# Substitutions in an antibody Fv against a bacterial biotin attachment protein

Target, a bacterial biotin attachment protein: MAEFTMVLPQYGMGMQDGEIVRWLKQPGDAVEEGENLVEVEAAKTTVEVPSPVSGTLLRIIAGEGETIDVREPIAVIETG

Starting Fv: VH: QVQLQQPGAELVKPGASVKLSCKASGYTFTNYQMHWVKQRPGHGLEWIGEIDPKNGDTNYNEKIQKKATLTADKSSSTAFMQLSSLTSEDSAVYYCARDLYQYAMDVWGAGTTVTVSS VL: DILLTQSPAILSVSPGERVSFSCRASQSDNYFLHWYQQRTNGSPRLLIKYDNILQSGIPSRFSGSGSGTDFTLSINSVESEDIANYYCQQDDGLTATFGSGTKLEIK

Backbone model:
């Protein structure tokens, strides 16, 4: 079992941060690669961020309402 | 089952344009970004740019001369790259590759060989 | 801008030997590094994503390690089908960058 740190991806040139709108999964939930885990607002667009890996969502790092810089940690997923 | 289908070859004259296609199948086209990568004979891989088929947003490699315009057609699940004002330096294999917003290109097309000759 | 330096340009080993491919990034920006294999006349194939996550369908003899600026792809017992070019790749949030590649030859 390994831990994977999920980071906020960059959507579009010039994006520097995003606000966590809501989590679609909770710690303990199984997640599949490509499954949307969290809604993020960047600029004036809401995007759903998919899981980069399959596994189990272990913990949420960036809570709802928090503004997180791109490429900063937002969650931990247990793999393998 | 996941596939990106590209035509094998294009022969074009200097100064002309060509539009390369990349037809996706076996997955939801609008859920993945599509990247384009150039490889000249005997050279490494050079990233050209990407398109998000969901909304048409594009991002291009600013370190190279802009030759490419990327588009996508949701109804046919096909991404396109138009290359313009072709010279011999544009002779290369051009790949499309999909990515789940992580710059990790997990499925690649077979590539289209573009030959620019007079 | 990220510059990815792969060394050496050519690795020549005997079947069954362990081989390691080096990739050095010019910056430590906590970005993940990915590894690709490209056989002669073939398309690139993703081997390792996120530094060390082996992709489905890739033989377990392949592994990835490293962090920060120094990354390694390893094959613990080289087979003839492993003859290929190997590329590392990162991004800086704006541009994806590939390393120059290392060619693996079997003696």
């Amino acid at each position: 079992m390994a831990e994977f740190t999920m980071v906020l991806p960059q959507y579009g040139m010039g994006m520097q941060d995003g606000e966590i709108v809501r989590w679609l999964k909770q710690p303990g939930d199984a997640v599949e690669e490509g499954e949307n885990l969290v809604e993020v607002e960047a600029a004036k667009t809401t995007v759903e961020v998919p899981s980069p890996v399959s596994g189990t969502l272990l913990r949420i790092i960036a809570g709802e309402g928090e503004t997180i810089d791109v490429r900063e940690p937002i969650a931990v997923i247990e793999t393998g | 089952q996941v596939q990106l289908q590209q035509p094998g070859a294009e022969l074009v004259k200097p100064g002309a344009s060509v539009k390369l296609s990349c037809k996706a199948s076996g997955y939801t086209f609008t859920n993945y970004q599509m990247h384009w990568v150039k490889q000249r004979p005997g050279h490494g891989l050079e990233w050209i740019g990407e398109i998000d088929p969901k909304n048409g947003d594009t991002n291009y490699n600013e370190k190279i001369q802009k030759k490419a315009t990327l588009t996508a057609d949701k109804s046919s699940s096909t991404a396109f790259m138009q290359l313009s004002s072709l010279t011999s330096e544009d002779s290369a294999v051009y790949y499309c590759a999909r990515d789940l917003y992580q710059y990790a290109m997990d499925v690649w097309g077979a590539g289209t060989t573009v030959t620019v000759s007079s | 801008d990220i510059l990815l330096t792969q060394s050496p340009a050519i690795l020549s080993v005997s079947p069954g030997e362990r081989v390691s491919f080096s990739c050095r990034a010019s910056q430590s920006d906590n970005y993940f590094l990915h590894w690709y294999q490209q056989r002669t006349n073939g398309s690139p194939r993703l081997l390792i994503k996120y530094d060390n996550i082996l992709q489905s369908g890739i033989p377990s003899r392949f592994s990835g390690s490293g962090s920060g600026t120094d990354f390694t792809l390893s094959i613990n017992s080289v087979e003839s089908e492993d003859i290929a070019n190997y590329y590392c790749q990162q991004d800086d949030g704006l541009t994806a960058t590939f390393g120059s590649g290392t060619k693996l030859e079997i003696k």

The site spanned target strand residues Phe4 and Pro50 and loop residues including Gln10, Met13, Glu33, Gly34, Pro52 and Arg71. At the start, VH Leu100, Tyr101 and Gln102 in CDR-H3 lay against it, while VL supplied aromatic packing and salt bridges to target Glu33 and Arg71.

Every structure and binding outcome here was computed rather than measured. Numbering is sequential along each chain, and each trial modified the incumbent, the best design so far.

1. VL Tyr31Lys with VL Leu94Val lowered predicted affinity. Tyr31 in CDR-L1 had packed against target Arg71, and Leu94 in CDR-L3 against target Met13. The variant could not be placed reliably, so repulsion between lysine and arginine and the shorter reach of valine were only possible explanations.

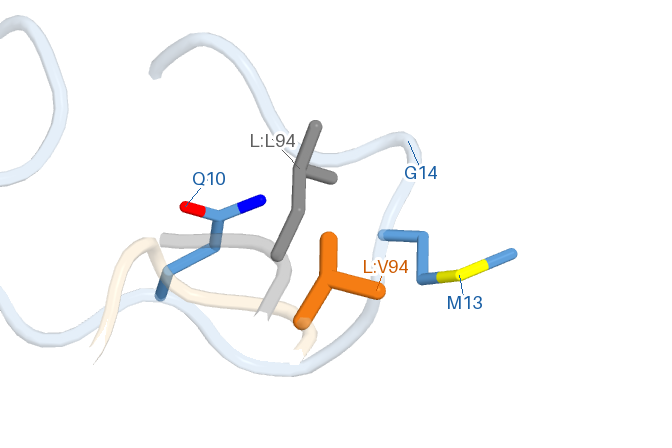
VL Leu94Val near target Gln10, Met13 and Gly14, with the old side chain gray, the new one orange and target residues blue. These views use one predicted model apiece and draw its polar contacts as dashes; the discussion ignores those that don't recur across predictions.

2. VL Phe32Ile with VL Gly93Arg disfavored modelled binding. Phe32 had rested against target Phe4, and the Gly93 backbone had hydrogen-bonded to target Gln10. The new pose was uncertain, and either losing a ring or adding a bulky cation could have been responsible.

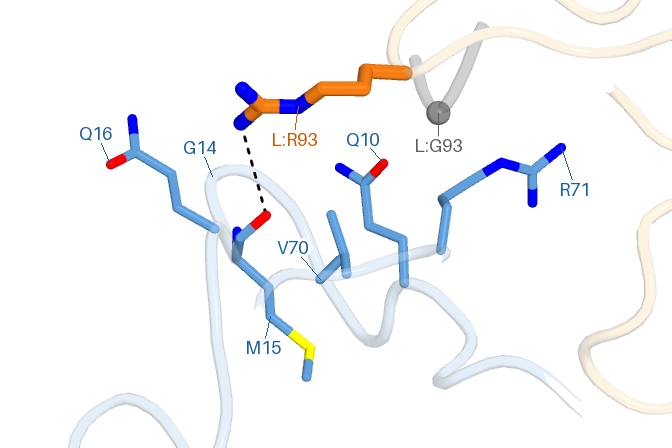
VL Gly93Arg near target Gln10, Met15 and Arg71.

3. With VH Tyr101Gly, the Fv was predicted to bind far more loosely. The tyrosine had packed against target Tyr11, and no dependable pose emerged without it. Glycine removes the side chain and frees the backbone, either of which might have unsettled CDR-H3.

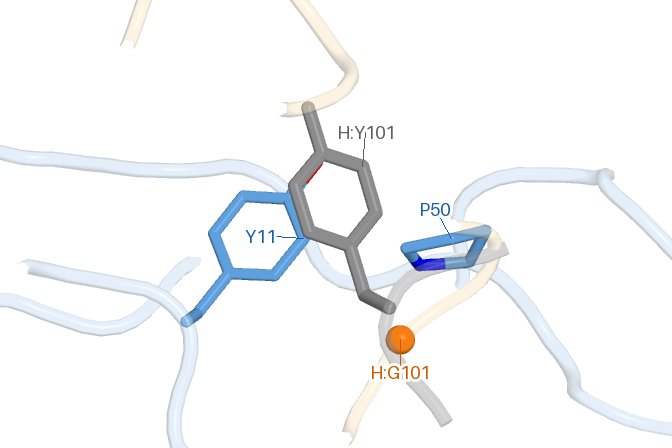
VH Tyr101Gly near target Tyr11 and Pro50.

4. VL Tyr31Asp left the predicted interaction about the same. Packing against target Arg71 disappeared, and aspartate formed no lasting contact despite its complementary charge. This ring appeared dispensable, and the starting design remained the incumbent.

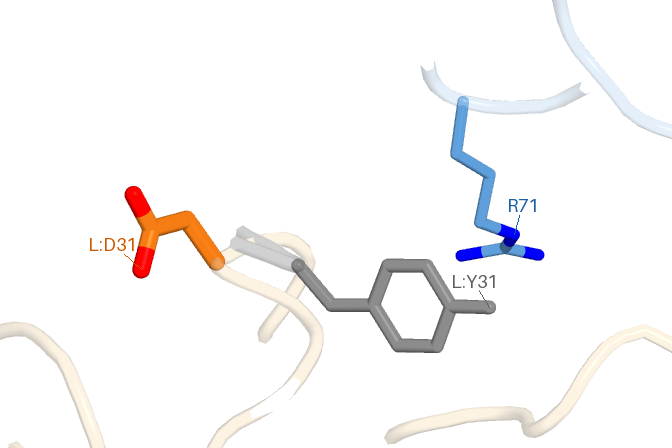
VL Tyr31Asp near target Arg71.

5. Following VL Phe32Tyr and VL Asp91Glu, the target was expected to be bound about as well as before. Tyr32 still packed against target Phe4 and added a hydrogen bond to the target Thr5 backbone, while Glu91 preserved the salt bridge to target Arg71. VL Gly93 lost its bond to target Gln10, perhaps offsetting the gain. Neither substitution was kept.

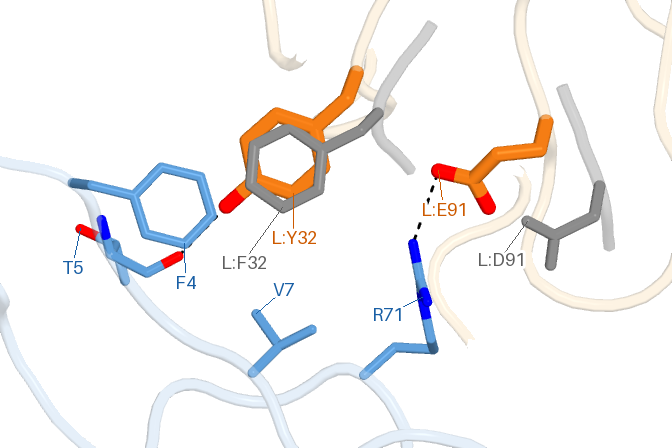
VL Phe32Tyr and Asp91Glu near target Phe4, Thr5 and Arg71.

6. For VH Gln33Glu with VH Gln102Glu, the computed change was a large decrease in binding. Gln33 in CDR-H1 had made no stable contact, whereas Gln102 had touched target Pro52. A charge beside that nonpolar ring may have been costly, but no trustworthy pose was available to check this.

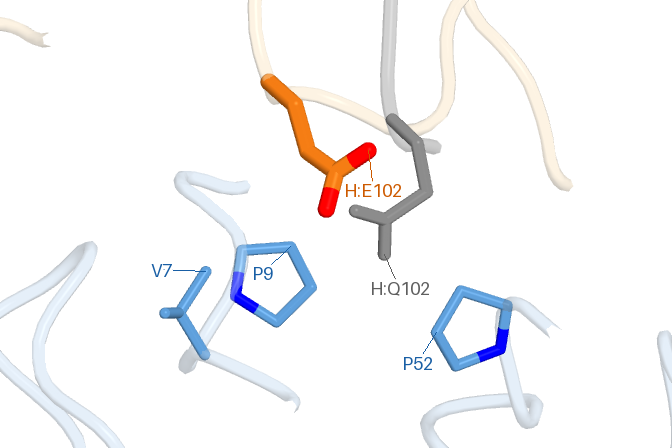
VH Gln102Glu near target Val7, Pro9 and Pro52.

7. VH Asn31Lys with VL Leu94Tyr greatly improved predicted affinity. Asn31 in CDR-H1 had lacked a steady partner, but lysine packed against target Gly34 and hydrogen-bonded to its backbone. Tyr94 maintained leucine's contact with target Met13, whose flexible sulfur-bearing side chain suits aromatic rings. Although VL Lys49 lost its bond to the target Pro52 backbone, the pair became the incumbent, with neither substitution's share isolated.

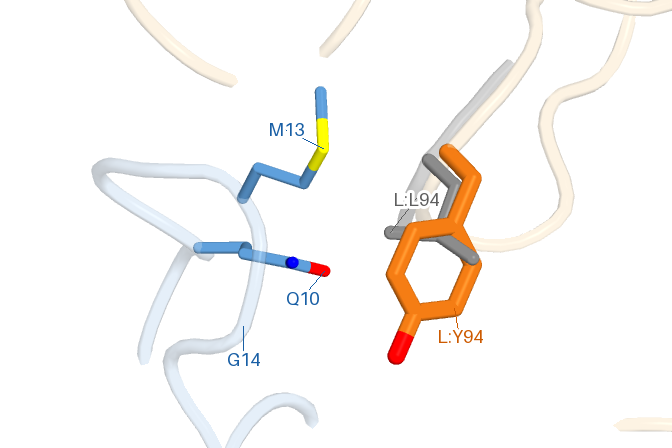
VL Leu94Tyr near target Gln10, Met13 and Gly14.

8. VH Ala104Glu in CDR-H3 favored modelled binding and was carried forward. Neither side chain touched the target consistently. Instead, VH Tyr101 left target Tyr11 to pack against target Met6 and Pro52 and hydrogen-bond to the target Val7 backbone, while VH Gln102 left Pro52. The benefit was probably indirect, through a reseated loop.

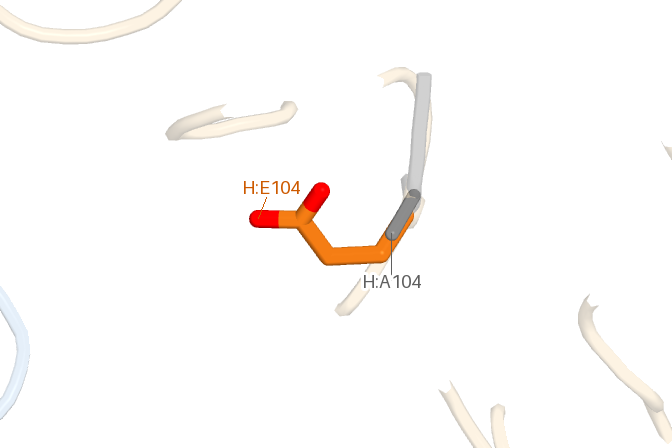
VH Ala104Glu, with no target residue close enough to be drawn.

9. With VH Asp106Lys, the Fv was predicted to bind more loosely, even though an unfavorable like-charge pairing with target Glu33 became a salt bridge. VH Leu100 shifted from target Gly34 and Pro50 to Glu33 and Pro52, and VH Lys31 stopped packing against Gly34. That displacement may have cost more than the bridge returned.

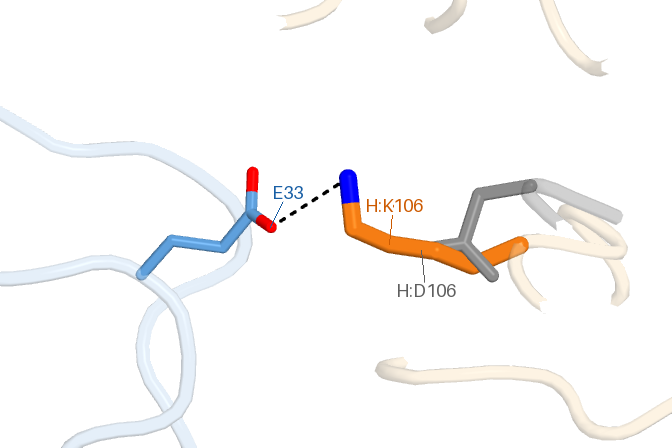
VH Asp106Lys near target Glu33.

10. VH Gln102Tyr with VL Tyr50Ile greatly weakened the predicted interaction. Gln102 had by then been touching target Pro9 and hydrogen-bonding to target Arg71. Tyr102 took over the Val7 backbone bond and Pro52 packing from VH Tyr101, which returned to target Tyr11, suggesting that the rings competed for one place. In CDR-L2, Ile50 kept target Phe4 and Pro52 but lost Val53, so either substitution could have contributed.

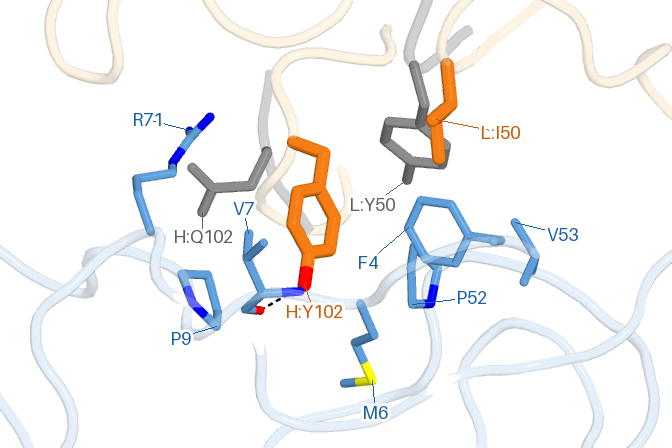
VH Gln102Tyr and VL Tyr50Ile near target Phe4, Val7, Pro9, Pro52 and Val53.

11. Following VH Gln102Leu and VL Asp91Glu, the target was expected to be bound better, and both entered the incumbent. Leucine gave up the hydrogen bond to target Arg71 but stayed against target Pro9, a fitting nonpolar partner, while Glu91 kept the Arg71 salt bridge. VH Tyr101 gained target Phe4 and Val49, and the VL Asn30 backbone bonded to Arg71. Glu91 had appeared in a neutral pair in trial 5, hinting at leucine's importance without isolating it.

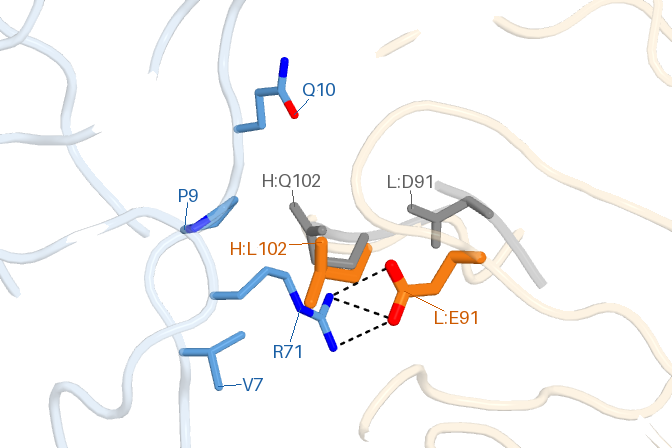
VH Gln102Leu and VL Asp91Glu near target Val7, Pro9, Gln10 and Arg71.

12. For VH Tyr101Val with VL Tyr31Asp, the computed change was a decrease in binding. Valine touched target Pro9, Pro50 and Pro52 but lost tyrosine's contacts with Phe4, Met6, Val49 and the Val7 backbone. Asp31 now formed a salt bridge with target Arg71, although VL Asn30 lost its bond there. Since Tyr31Asp had earlier been neutral alone, valine was the likelier cause.

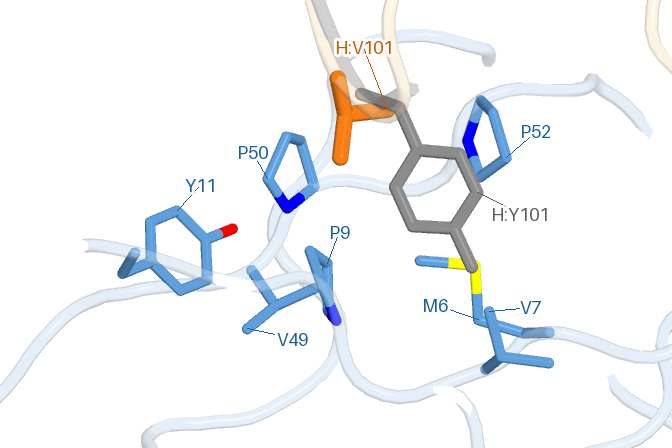
VH Tyr101Val near target Met6, Val7, Pro9, Val49 and Pro52.

13. VH Tyr101Leu with VL Gly93Asp greatly diminished predicted affinity. Leucine reached only the same target prolines as valine, suggesting that hydrophobicity could not replace tyrosine's length and hydroxyl. Asp93, like glycine, merely grazed target Gln10. The VL Asn30 bond to target Arg71 and VL Ile53 packing against target Val53 were also lost.

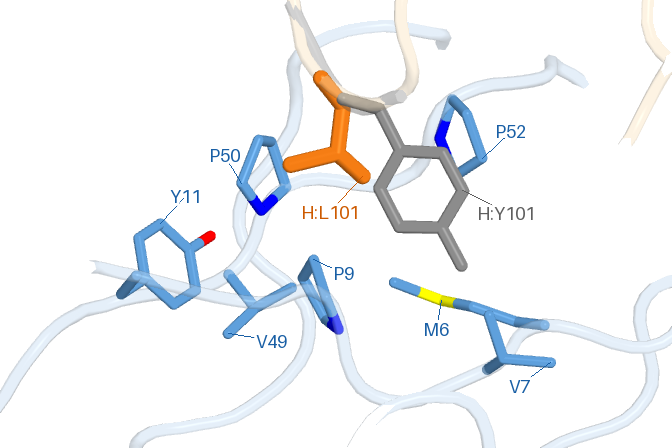
VH Tyr101Leu near target Met6, Val7, Pro9, Pro50 and Pro52.

14. VL Tyr50Lys strongly disfavored modelled binding. Lysine still lay against target Phe4 and Pro52, and it bonded to the Pro52 backbone, while VL Lys49 lost that bond, which it had since regained. VH Tyr101 also lost target Met6 and Val49. A flexible cation probably fitted this nonpolar patch less well than a flat ring.

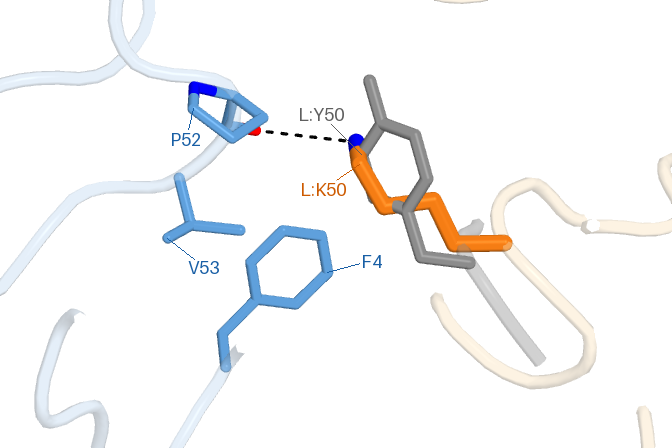
VL Tyr50Lys near target Phe4, Pro52 and Val53.

15. With VH Leu100Val and VH Tyr101Ser, the Fv was predicted to bind far more loosely. Leu100 had covered target Gly34 and Pro50, beside the extensive contacts of Tyr101. Shortening both presumably removed much of the loop's packing, although the pose was too uncertain to show this.

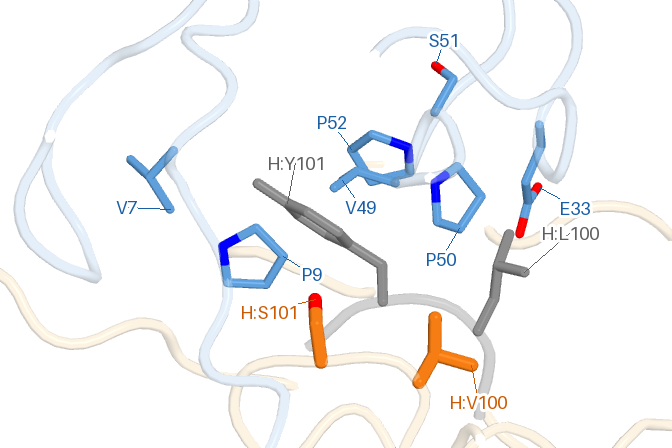
VH Leu100Val and Tyr101Ser near target Val7, Glu33, Pro50 and Pro52.

16. VH Tyr101Met with VH Leu102Gln greatly weakened the predicted interaction. Despite its length, methionine settled against target Pro9, Pro50 and Pro52 and could not reproduce tyrosine's bond to the target Val7 backbone. Gln102 retained the Pro9 contact, but this reversion may have added to the loss.

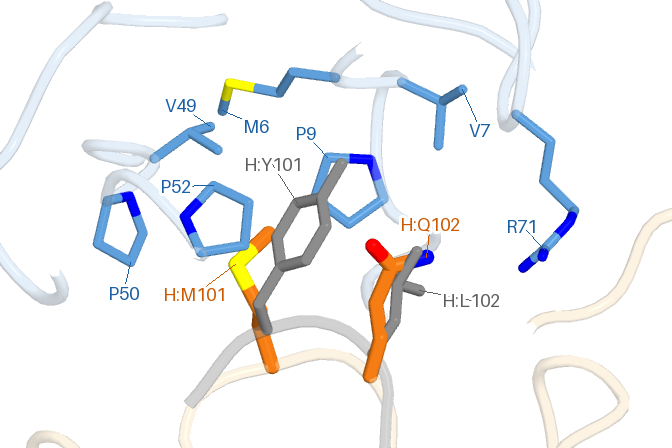
VH Tyr101Met and Leu102Gln near target Val7, Pro9, Pro50 and Pro52.

17. Following VH Leu102Ile, the target was expected to be bound about as well as by the incumbent, which stayed in place. Both isomers packed against target Pro9, suggesting that their branching mattered little here.

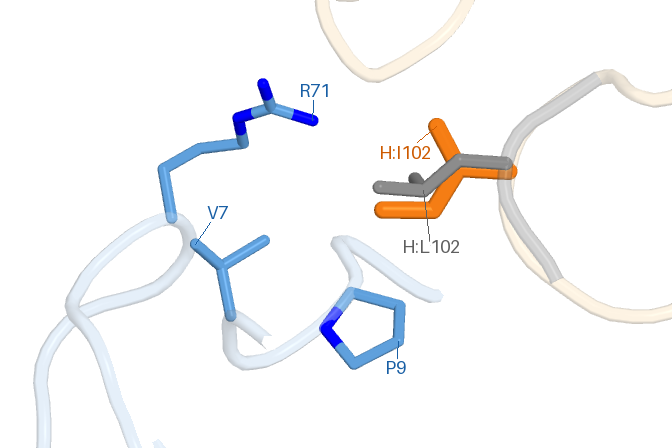
VH Leu102Ile near target Val7, Pro9 and Arg71.

The best design came from trial 11 and carried VH Asn31Lys, Gln102Leu and Ala104Glu with VL Asp91Glu and Leu94Tyr. Its interface was modelled with confidence, and it was predicted to bind far better than the start.

Final Fv: VH: QVQLQQPGAELVKPGASVKLSCKASGYTFTKYQMHWVKQRPGHGLEWIGEIDPKNGDTNYNEKIQKKATLTADKSSSTAFMQLSSLTSEDSAVYYCARDLYLYEMDVWGAGTTVTVSS VL: DILLTQSPAILSVSPGERVSFSCRASQSDNYFLHWYQQRTNGSPRLLIKYDNILQSGIPSRFSGSGSGTDFTLSINSVESEDIANYYCQQEDGYTATFGSGTKLEIK

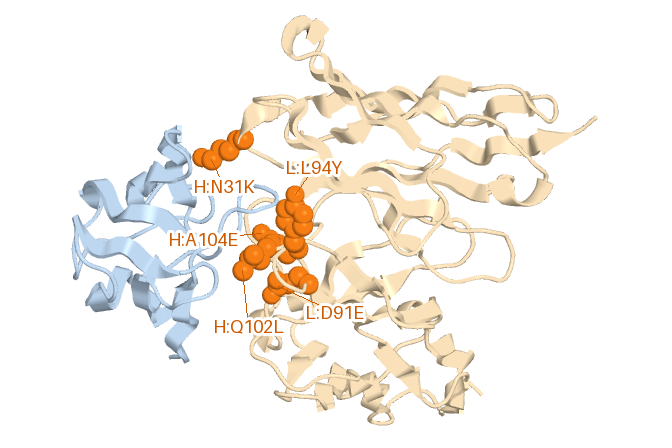
The final complex, with the target pale blue, the binder pale orange and side chains that differ from the start as orange spheres.

Against this target, the predictions favored tyrosine at VH 101, lying among target Phe4, Met6, Pro9, Val49 and Pro52 and bonding to the Val7 backbone. They favored aliphatic neighbors, with leucine at VH 100 and leucine or isoleucine at VH 102, and glutamate at VH 104 as apparently indirect support. On VL, they favored rings at 32 and 50 against target Phe4 and an acid at 91 facing target Arg71, while Lys49 paired with target Glu33 and was never varied. VH Lys31 at target Gly34 and VL Tyr94 at target Met13 were favored as a pair.

The predictions argued against replacing VH Tyr101 with small or nonaromatic residues, and against lysine at VL 50 or VH 106. Evidence against tyrosine or glutamate at VH 102 and charged residues at VL 93 came only from paired substitutions. New salt bridges did not improve predicted binding when the packing around CDR-H3 was lost.